A methionine on one helix of the target, a DUF4276 family protein from Actinomycetes, lies amid the site, with a phenylalanine-bearing loop beside it and charged and polar residues all around. The structures and binding outcomes described here all come from computation, not measurement.

Target: MTRIVASVVEGHGEVKALPELLRRITNEAGIFDSQVAEPFRLGRDHMRSTKVRDAVRMQWANINQRGGIGVVVVLYDSDDDDPQQCVKATREALEGQEAVVAVAVREYEAWFLAGIESLRDHRAVKDDAAYPKDPEAKRGAKEALQEQMIENYAETRHQVAFSSRLDLDATARRSPSFARFREQFLASLTAA

Starting minibinder, 63 residues: MTEEERREDRRRRFRRFMKIFLPLLESFIDDDDYDGDGDNKENRRNLLRFGRNVFRRNLRRLR

In silico complex, binder last:
């Protein structure tokens, strides 16, 4: 039985990056009978409205029509909002539709800051790249990431590349939001 | 399950998908937006692309 991983994401970069990250998570957990489907991109304003409910329903129907069982992941950034309130609002908007709700605290790039040392072997990242501060403390993760790079950060190019290289354990040790996301995703996938 | 039953089951599941997909698409068309609401146009394009890929995957099975 193939497990289908479907998702609803906010950003253009995550459409390519999240599937790579999810494949990394499943492979490193020893789960080899899953397939990651193409994400559906939904604008930020709808992640806490009935449109997210409908998008998640659509992804469950997509899993079903592919003949599989699975999990739906909703992922977006909290930015300036309270991450816990983001999760609560999205869960309320889902109206009982089952999903893993993953809110990256502040920005998706904060996960790259949490694991930045593991990205040093990428040609765009400085040999001594480091971020000793709390990667989830405030906005500015893209700017802080840019300071650790020798070329301009481009979401559509670097987000997928860094997601494919990132040390997941190191990242989870420094980012509670990543640790929760990985734990909840794996729990839901194995329960399916 | 026979092959005929599998084929009918695939058609039924695809019809179920379409019953969810079409109202969602309509919800992005029916919204009258103020200036700067490019999200609905972009969401509509994303949804059409997504639906096209699902339809393409199922094309032979619906014959």
């Amino acid at each position: 039985m193939t497990r289908i991983v479907a998702s609803v994401v906010e950003g253009h970069g995550e459409v390519k990056a999240l599937p790579e990250l999810l494949r990394r998570i499943t492979n490193e957990a020893g789960i080899f009978d899953s397939q990651v489907a193409e994400p559906f991109r939904l604008g930020r304003d709808h992640m806490r409205s009935t449109k997210v409910r409908d998008a998640v329903r659509m992804q469950w129907a997509n899993i079903n029509q592919r003949g599989g069982i699975g999990v739906v992941v909703v992922l977006y950034d909290s930015d300036d909002d309270d991450p816990q309130q983001c999760v609560k609002a999205t869960r309320e908007a889902l109206e009982g539709q089952e999903a893993v709700v993953a809110v990256a605290v502040r920005e998706y790039e904060a996960w790259f800051l949490a694991g930045i040392e593991s990205l040093r072997d990428h040609r765009a990242v400085k040999d001594d790249a480091a971020y000793p501060k709390d990667p989830e403390a405030k906005r500015g993760a893209k700017e802080a990431l840019q300071e650790q790079m020798i070329e301009n950060y481009a979401e559509t190019r670097h987000q997928v590349a860094f997601s494919s290289r990132l040390d997941l354990d190191a990242t989870a040790r420094r980012s509670p939001s990543f640790a929760r996301f990985r734990e909840q995703f794996l729990a839901s996938l194995t329960a399916a | 399950m026979t092959e005929e039953e599998r084929r009918e089951d695939r058609r039924r599941r695809f019809r179920r998908f379409m019953k969810i997909f079409l109202p969602l698409l309509e919800s992005f068309i029916d919204d009258d937006d103020y200036d700067g609401d490019g999200d609905n146009k972009e969401n509509r394009r994303n949804l059409l692309r997504f639906g096209r890929n699902v339809f393409r995957r199922n094309l032979r099975r619906l014959r």

The binder sets two helices around that methionine, Met58. The first runs along the target's Lys51 to Gln65, while the second covers its Glu38 to Gly43 loop and reaches Arg66. Each variant is made from the reference, the best design so far, and compared with it.

Phe28Leu/Leu47Val changes both helices. Binder Phe28 rests on the target's His46 and Lys51, and binder Leu47 on its Phe40 and Met58. All told, the variant is predicted to bind about the same, and is not kept. Val47 reaches only the target's Phe40, but Leu28 settles against Phe40, Lys51, Asp54, Ala55 and Met58, perhaps making up the loss.

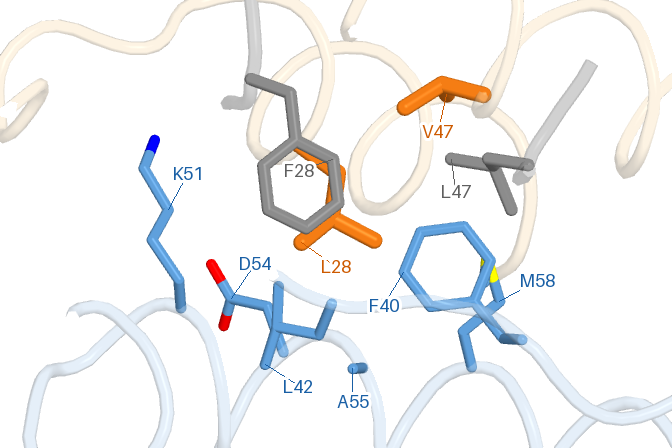
Phe28Leu/Leu47Val near target Phe40, Lys51 and Met58, with the old binder laid onto the new pose, old side chains gray, new ones orange and target residues blue. Each close-up shows one of several predicted models, with close polar atoms joined by dashes; the text goes by what most predictions agree on, which may be fewer bonds.

Asn46Asp/Arg57Ser alters the second helix, where Asn46 hydrogen-bonds to the backbone of target Arg41 and binder Arg57 lies against target Arg66. The pair is predicted to improve binding and becomes the reference. Asp46 forms a salt bridge with target Arg41, as does binder Asp39, while Ser57 makes no steady contact. Gaining attraction and relieving repulsion between arginines could both help, but their shares cannot be separated.

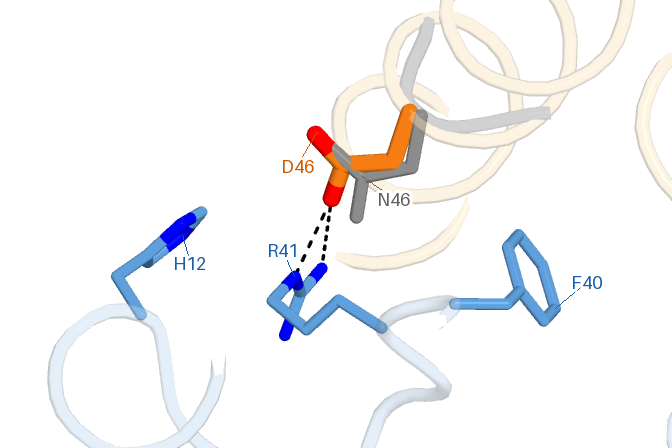
Asn46Asp with target His12, Phe40 and Arg41.

Leu47Ile changes the leucine spanning target Phe40 and Met58. This variant is a weaker binder than the reference in the prediction, and is dropped. Ile47 keeps Phe40 but loses Met58, and binder Arg13 lets go of target Asn64. Branching next to the backbone probably leaves the side chain the wrong shape to cover both hydrophobic partners.

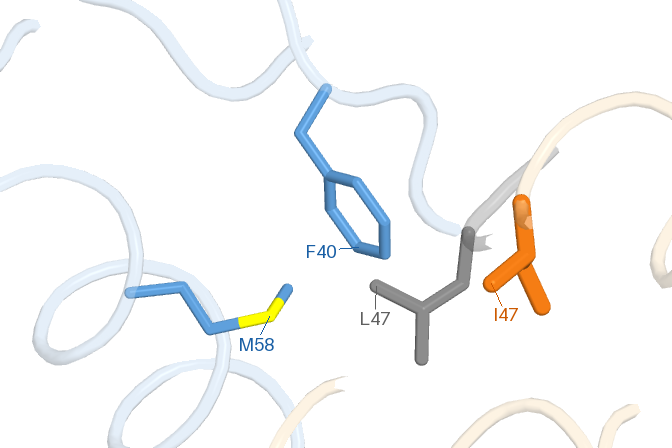
Leu47Ile with target Phe40 and Met58.

In Leu24Ile/Glu42Leu, the original leucine touches target Asp54 and Met58, and the glutamate hydrogen-bonds to target His12. The mutant is expected to bind less avidly, so the reference stands. Ile24 retains its partners and adds target Arg57, but Leu42 has none, and the binder shifts. The lost hydrogen bond is a plausible cause, though either mutation may contribute.

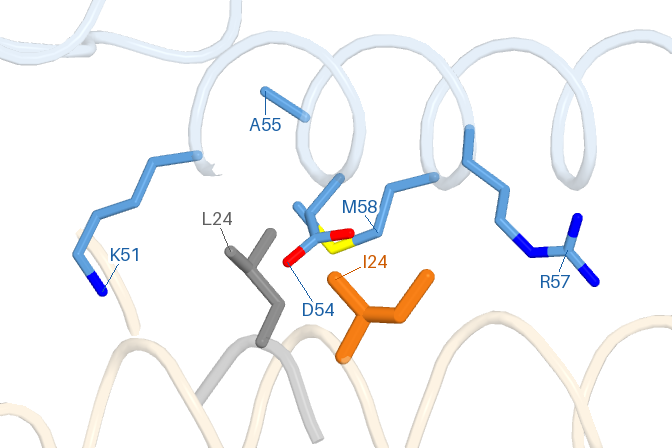
Leu24Ile with target Asp54, Arg57 and Met58.

Phe14Lys replaces a first-helix ring that only grazes target Gln65. In this binder, it sharply reduces predicted binding and is discarded. Lys14 makes a backbone hydrogen bond with Gln65, but the binder moves, pulling its Arg13 off target Asn64 and its Phe17 off Met58. Phe14's own contact hardly explains this; the ring may support the binder's fold.

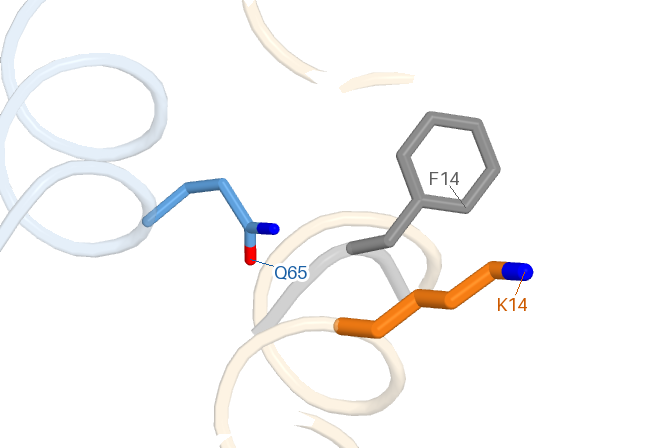
Phe14Lys with target Gln65.

Glu42Asp shortens the binder's partner for target His12 by one methylene. All told, the variant binds more weakly in the model and is set aside. Asp42 finds no steady partner, and the binder shifts. With the charge unchanged, reach seems to be what matters.

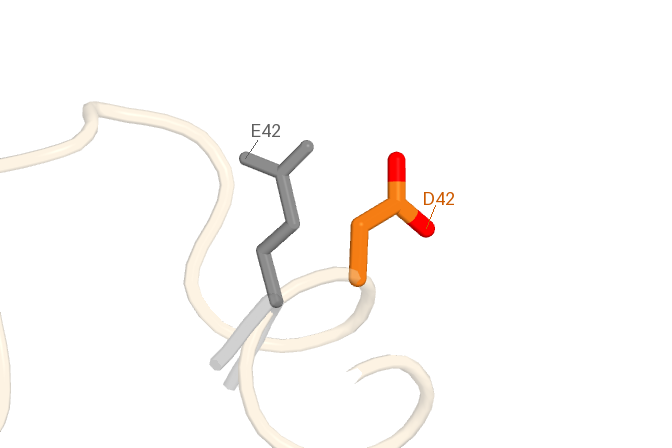
Glu42Asp, with the old binder laid onto the new pose and no target residue close enough to draw.

Ile20Leu/Val54Ile involves an isoleucine lying on target Arg57 and Met58 and a valine brushing target Asn62 and Gln65. The pair makes no appreciable difference to predicted binding and is not carried forward. Both replacements keep the same partners, suggesting some freedom of aliphatic shape here.

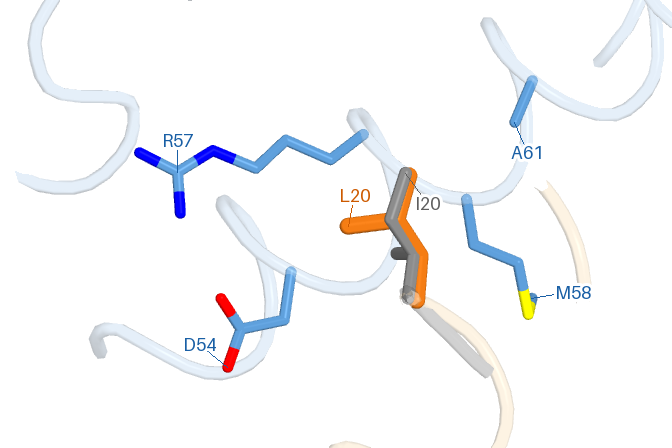
Ile20Leu with target Asp54, Arg57, Met58 and Ala61.

Asn58Phe replaces a second-helix residue that hydrogen-bonds to target Gln65. The variant is a stronger predicted binder and takes over as the reference. Phe58 itself scarcely meets Gln65, but binder Phe21 now lies on target Met58, and binder Arg61 on target Arg66 despite their like charges. The benefit may be indirect, since phenylalanine suits a helix better than asparagine and could steady the binder.

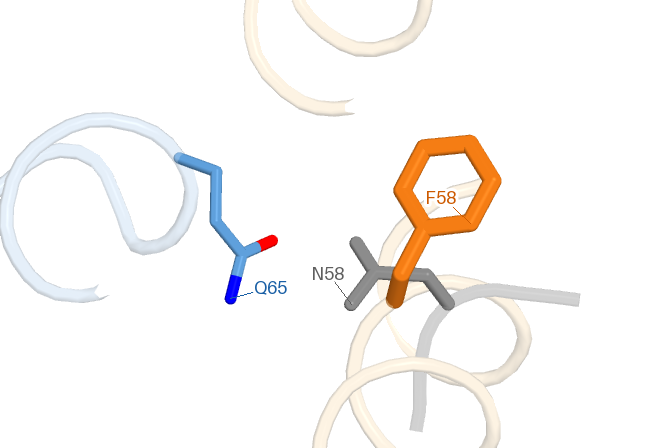
Asn58Phe with target Gln65.

Arg13Tyr/Glu42Val changes two distant positions. Binder Arg13 lies along target Asn64 and Gln65, hydrogen-bonding to the Asn64 backbone, while Glu42 holds target His12. The mutant is expected to bind far less avidly and is dropped. Neither new residue makes steady contact, and the binder slips, taking its Phe17 off target Met58. Losing polar anchors at both ends probably accounts for this, in unknown proportions.

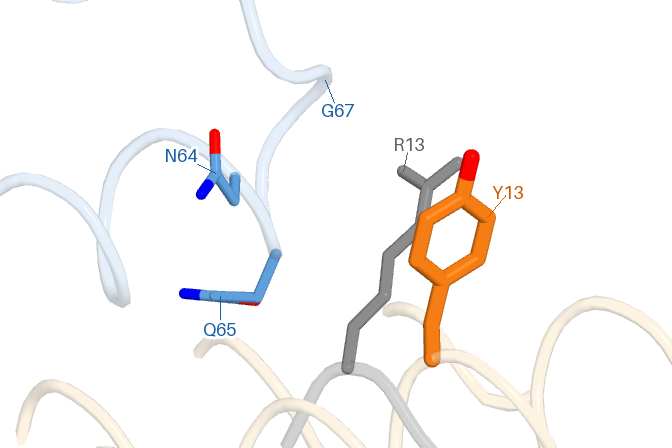
Arg13Tyr with target Asn64, Gln65 and Gly67.

Leu47Ile/Leu48Ile takes the leucine on target Phe40 and Met58 together with a neighbour that has no steady target contact. In this binder, the pair reduces computed binding and is not kept. Ile47 again touches only Phe40, Ile48 stays clear of the target, and the binder shifts.

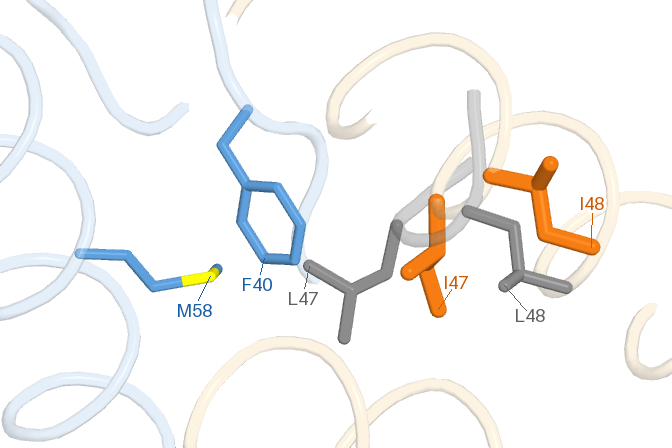
Leu47Ile/Leu48Ile with target Phe40 and Met58.

Leu47Ile comes next by itself, now in the Phe58-bearing reference, where the leucine still spans target Phe40 and Met58. All told, it is predicted to bind more weakly, and the reference stays. Ile47 misses Met58 and the binder moves, so the previous setback needs no contribution from Ile48.

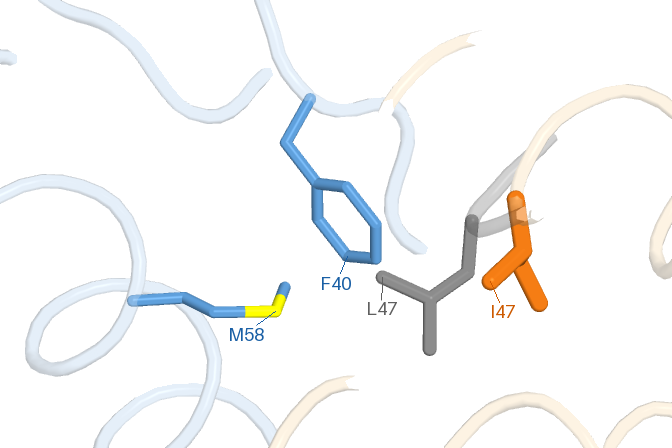
Leu47Ile with target Phe40 and Met58.

Leu47Ile/Ser57Asp combines that swap with a change at a binder serine lacking any steady partner. The pair impairs modelled binding and is discarded. Asp57 gains a hydrogen bond to target Gln65, but Ile47 loses Met58, and binder Asp39 gives up its salt bridge with target Arg41. The new bond apparently cannot offset the losses.

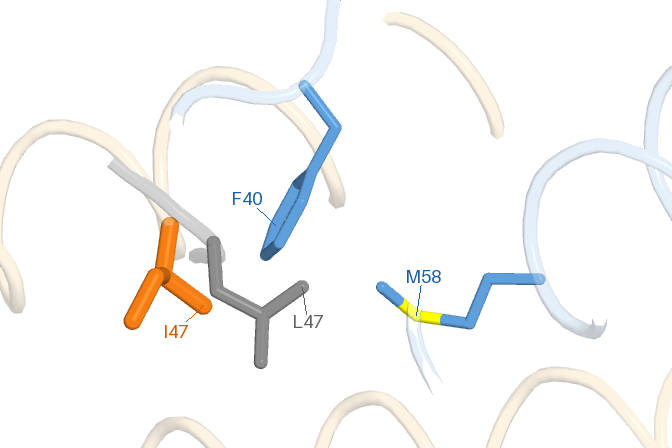
Leu47Ile with target Phe40 and Met58.

Ser57Asp alone changes just that unengaged serine. In predicted binding, the variant is essentially no different from the reference, which is retained. Asp57 only skims target Gln65 and Arg66, forming no salt bridge. This points to Ile47 as the liability in the preceding pair.

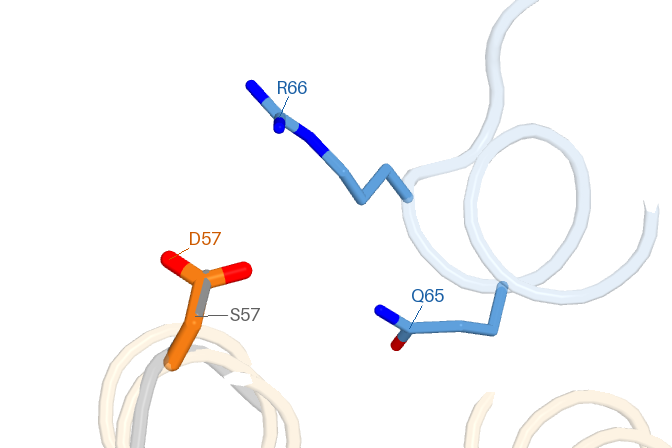
Ser57Asp with target Gln65 and Arg66.

Ile20Val trims the binder side chain resting on target Arg57 and Met58. The mutant is expected to bind much as the reference does, and is not adopted. Val20 keeps both partners, so the extra carbon seems dispensable.

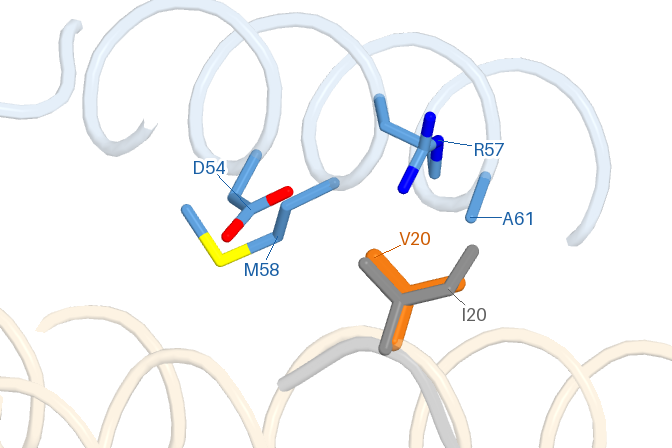
Ile20Val with target Arg57 and Met58.

Ile20Val/Leu47Ile alters two binder residues that touch target Met58 from opposite helices. Together they reduce predicted binding, leaving the reference in place. The binder shifts, with Val20 just brushing target Ala61 and Ile47 holding only Phe40. Since Val20 alone is tolerated, Ile47 is the likelier cause.

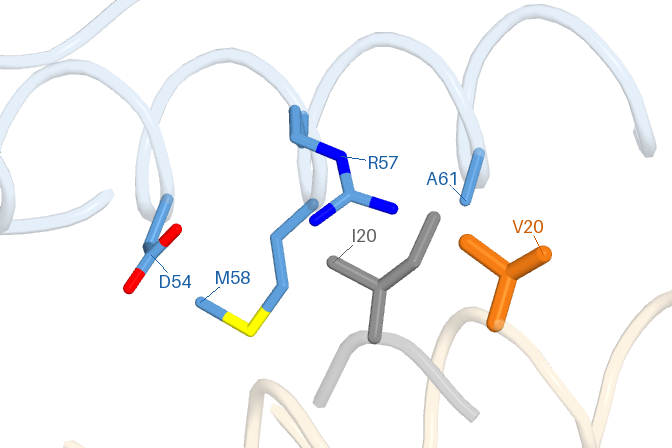
Ile20Val with target Arg57, Met58 and Ala61.

Phe21Tyr adds a hydroxyl to a binder ring lying on target Met58. All told, the variant is predicted to bind much more weakly and is dropped. Tyr21 still touches Met58, but the binder moves and its Arg13 leaves target Asn64 and Gln65. The hydroxyl may be hard to accommodate in such tight, nonpolar surroundings.

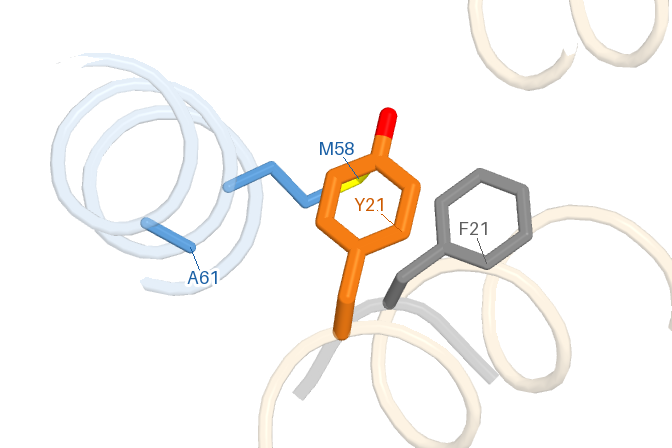
Phe21Tyr with target Met58 and Ala61, the old binder laid onto the new pose.

In Asp39Tyr/Phe50Trp, the binder aspartate pairs with target Arg41, and the phenylalanine sits among target Glu38, Pro39, Phe40, Met58 and Gln59. The pair severely impairs predicted binding and is not kept. Tyr39 has no steady partner. Trp50 hydrogen-bonds to the Glu38 backbone but loses Pro39, and binder Arg13 releases target Asn64. The missing salt bridge, the bulkier ring or both could be responsible.

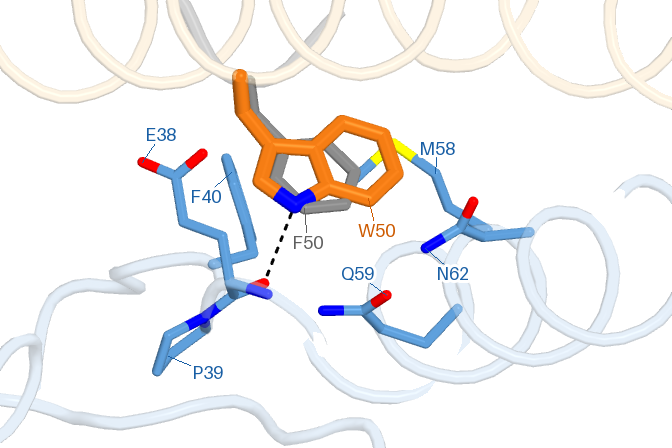
Phe50Trp with target Glu38, Pro39, Phe40, Met58 and Gln59.

The best design is Asn46Asp/Arg57Ser/Asn58Phe, with a confidently modelled interface and stronger predicted binding than the start.

Final sequence: MTEEERREDRRRRFRRFMKIFLPLLESFIDDDDYDGDGDNKENRRDLLRFGRNVFRSFLRRLR

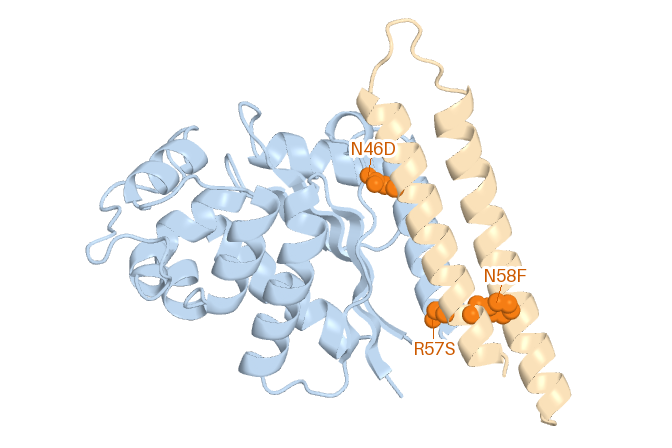
The final complex, with the target pale blue, the binder pale orange and side chains that differ from the start as orange spheres.

For this target, the predictions favor a hydrophobic cover over Met58 and Phe40, supplied by binder Phe17, Ile20, Phe21, Leu24, Leu47 and Phe50. Position 20 accepts isoleucine, leucine or valine, whereas 47 prefers leucine to isoleucine and 21 prefers phenylalanine to tyrosine. Phenylalanine is also favored at binder positions 14 and 58, though neither touches much of the target.

Around that core, the best model has aspartates at binder positions 39 and 46 for target Arg41, a full-length glutamate at 42 for His12, and an arginine at 13 for the Asn64 backbone. It has serine at binder position 57, near target Arg66, and aspartate does about as well there. The predictions argue against shortening Glu42, putting a charge at 14, or accepting a new hydrogen bond at the expense of packing on the target's Met58.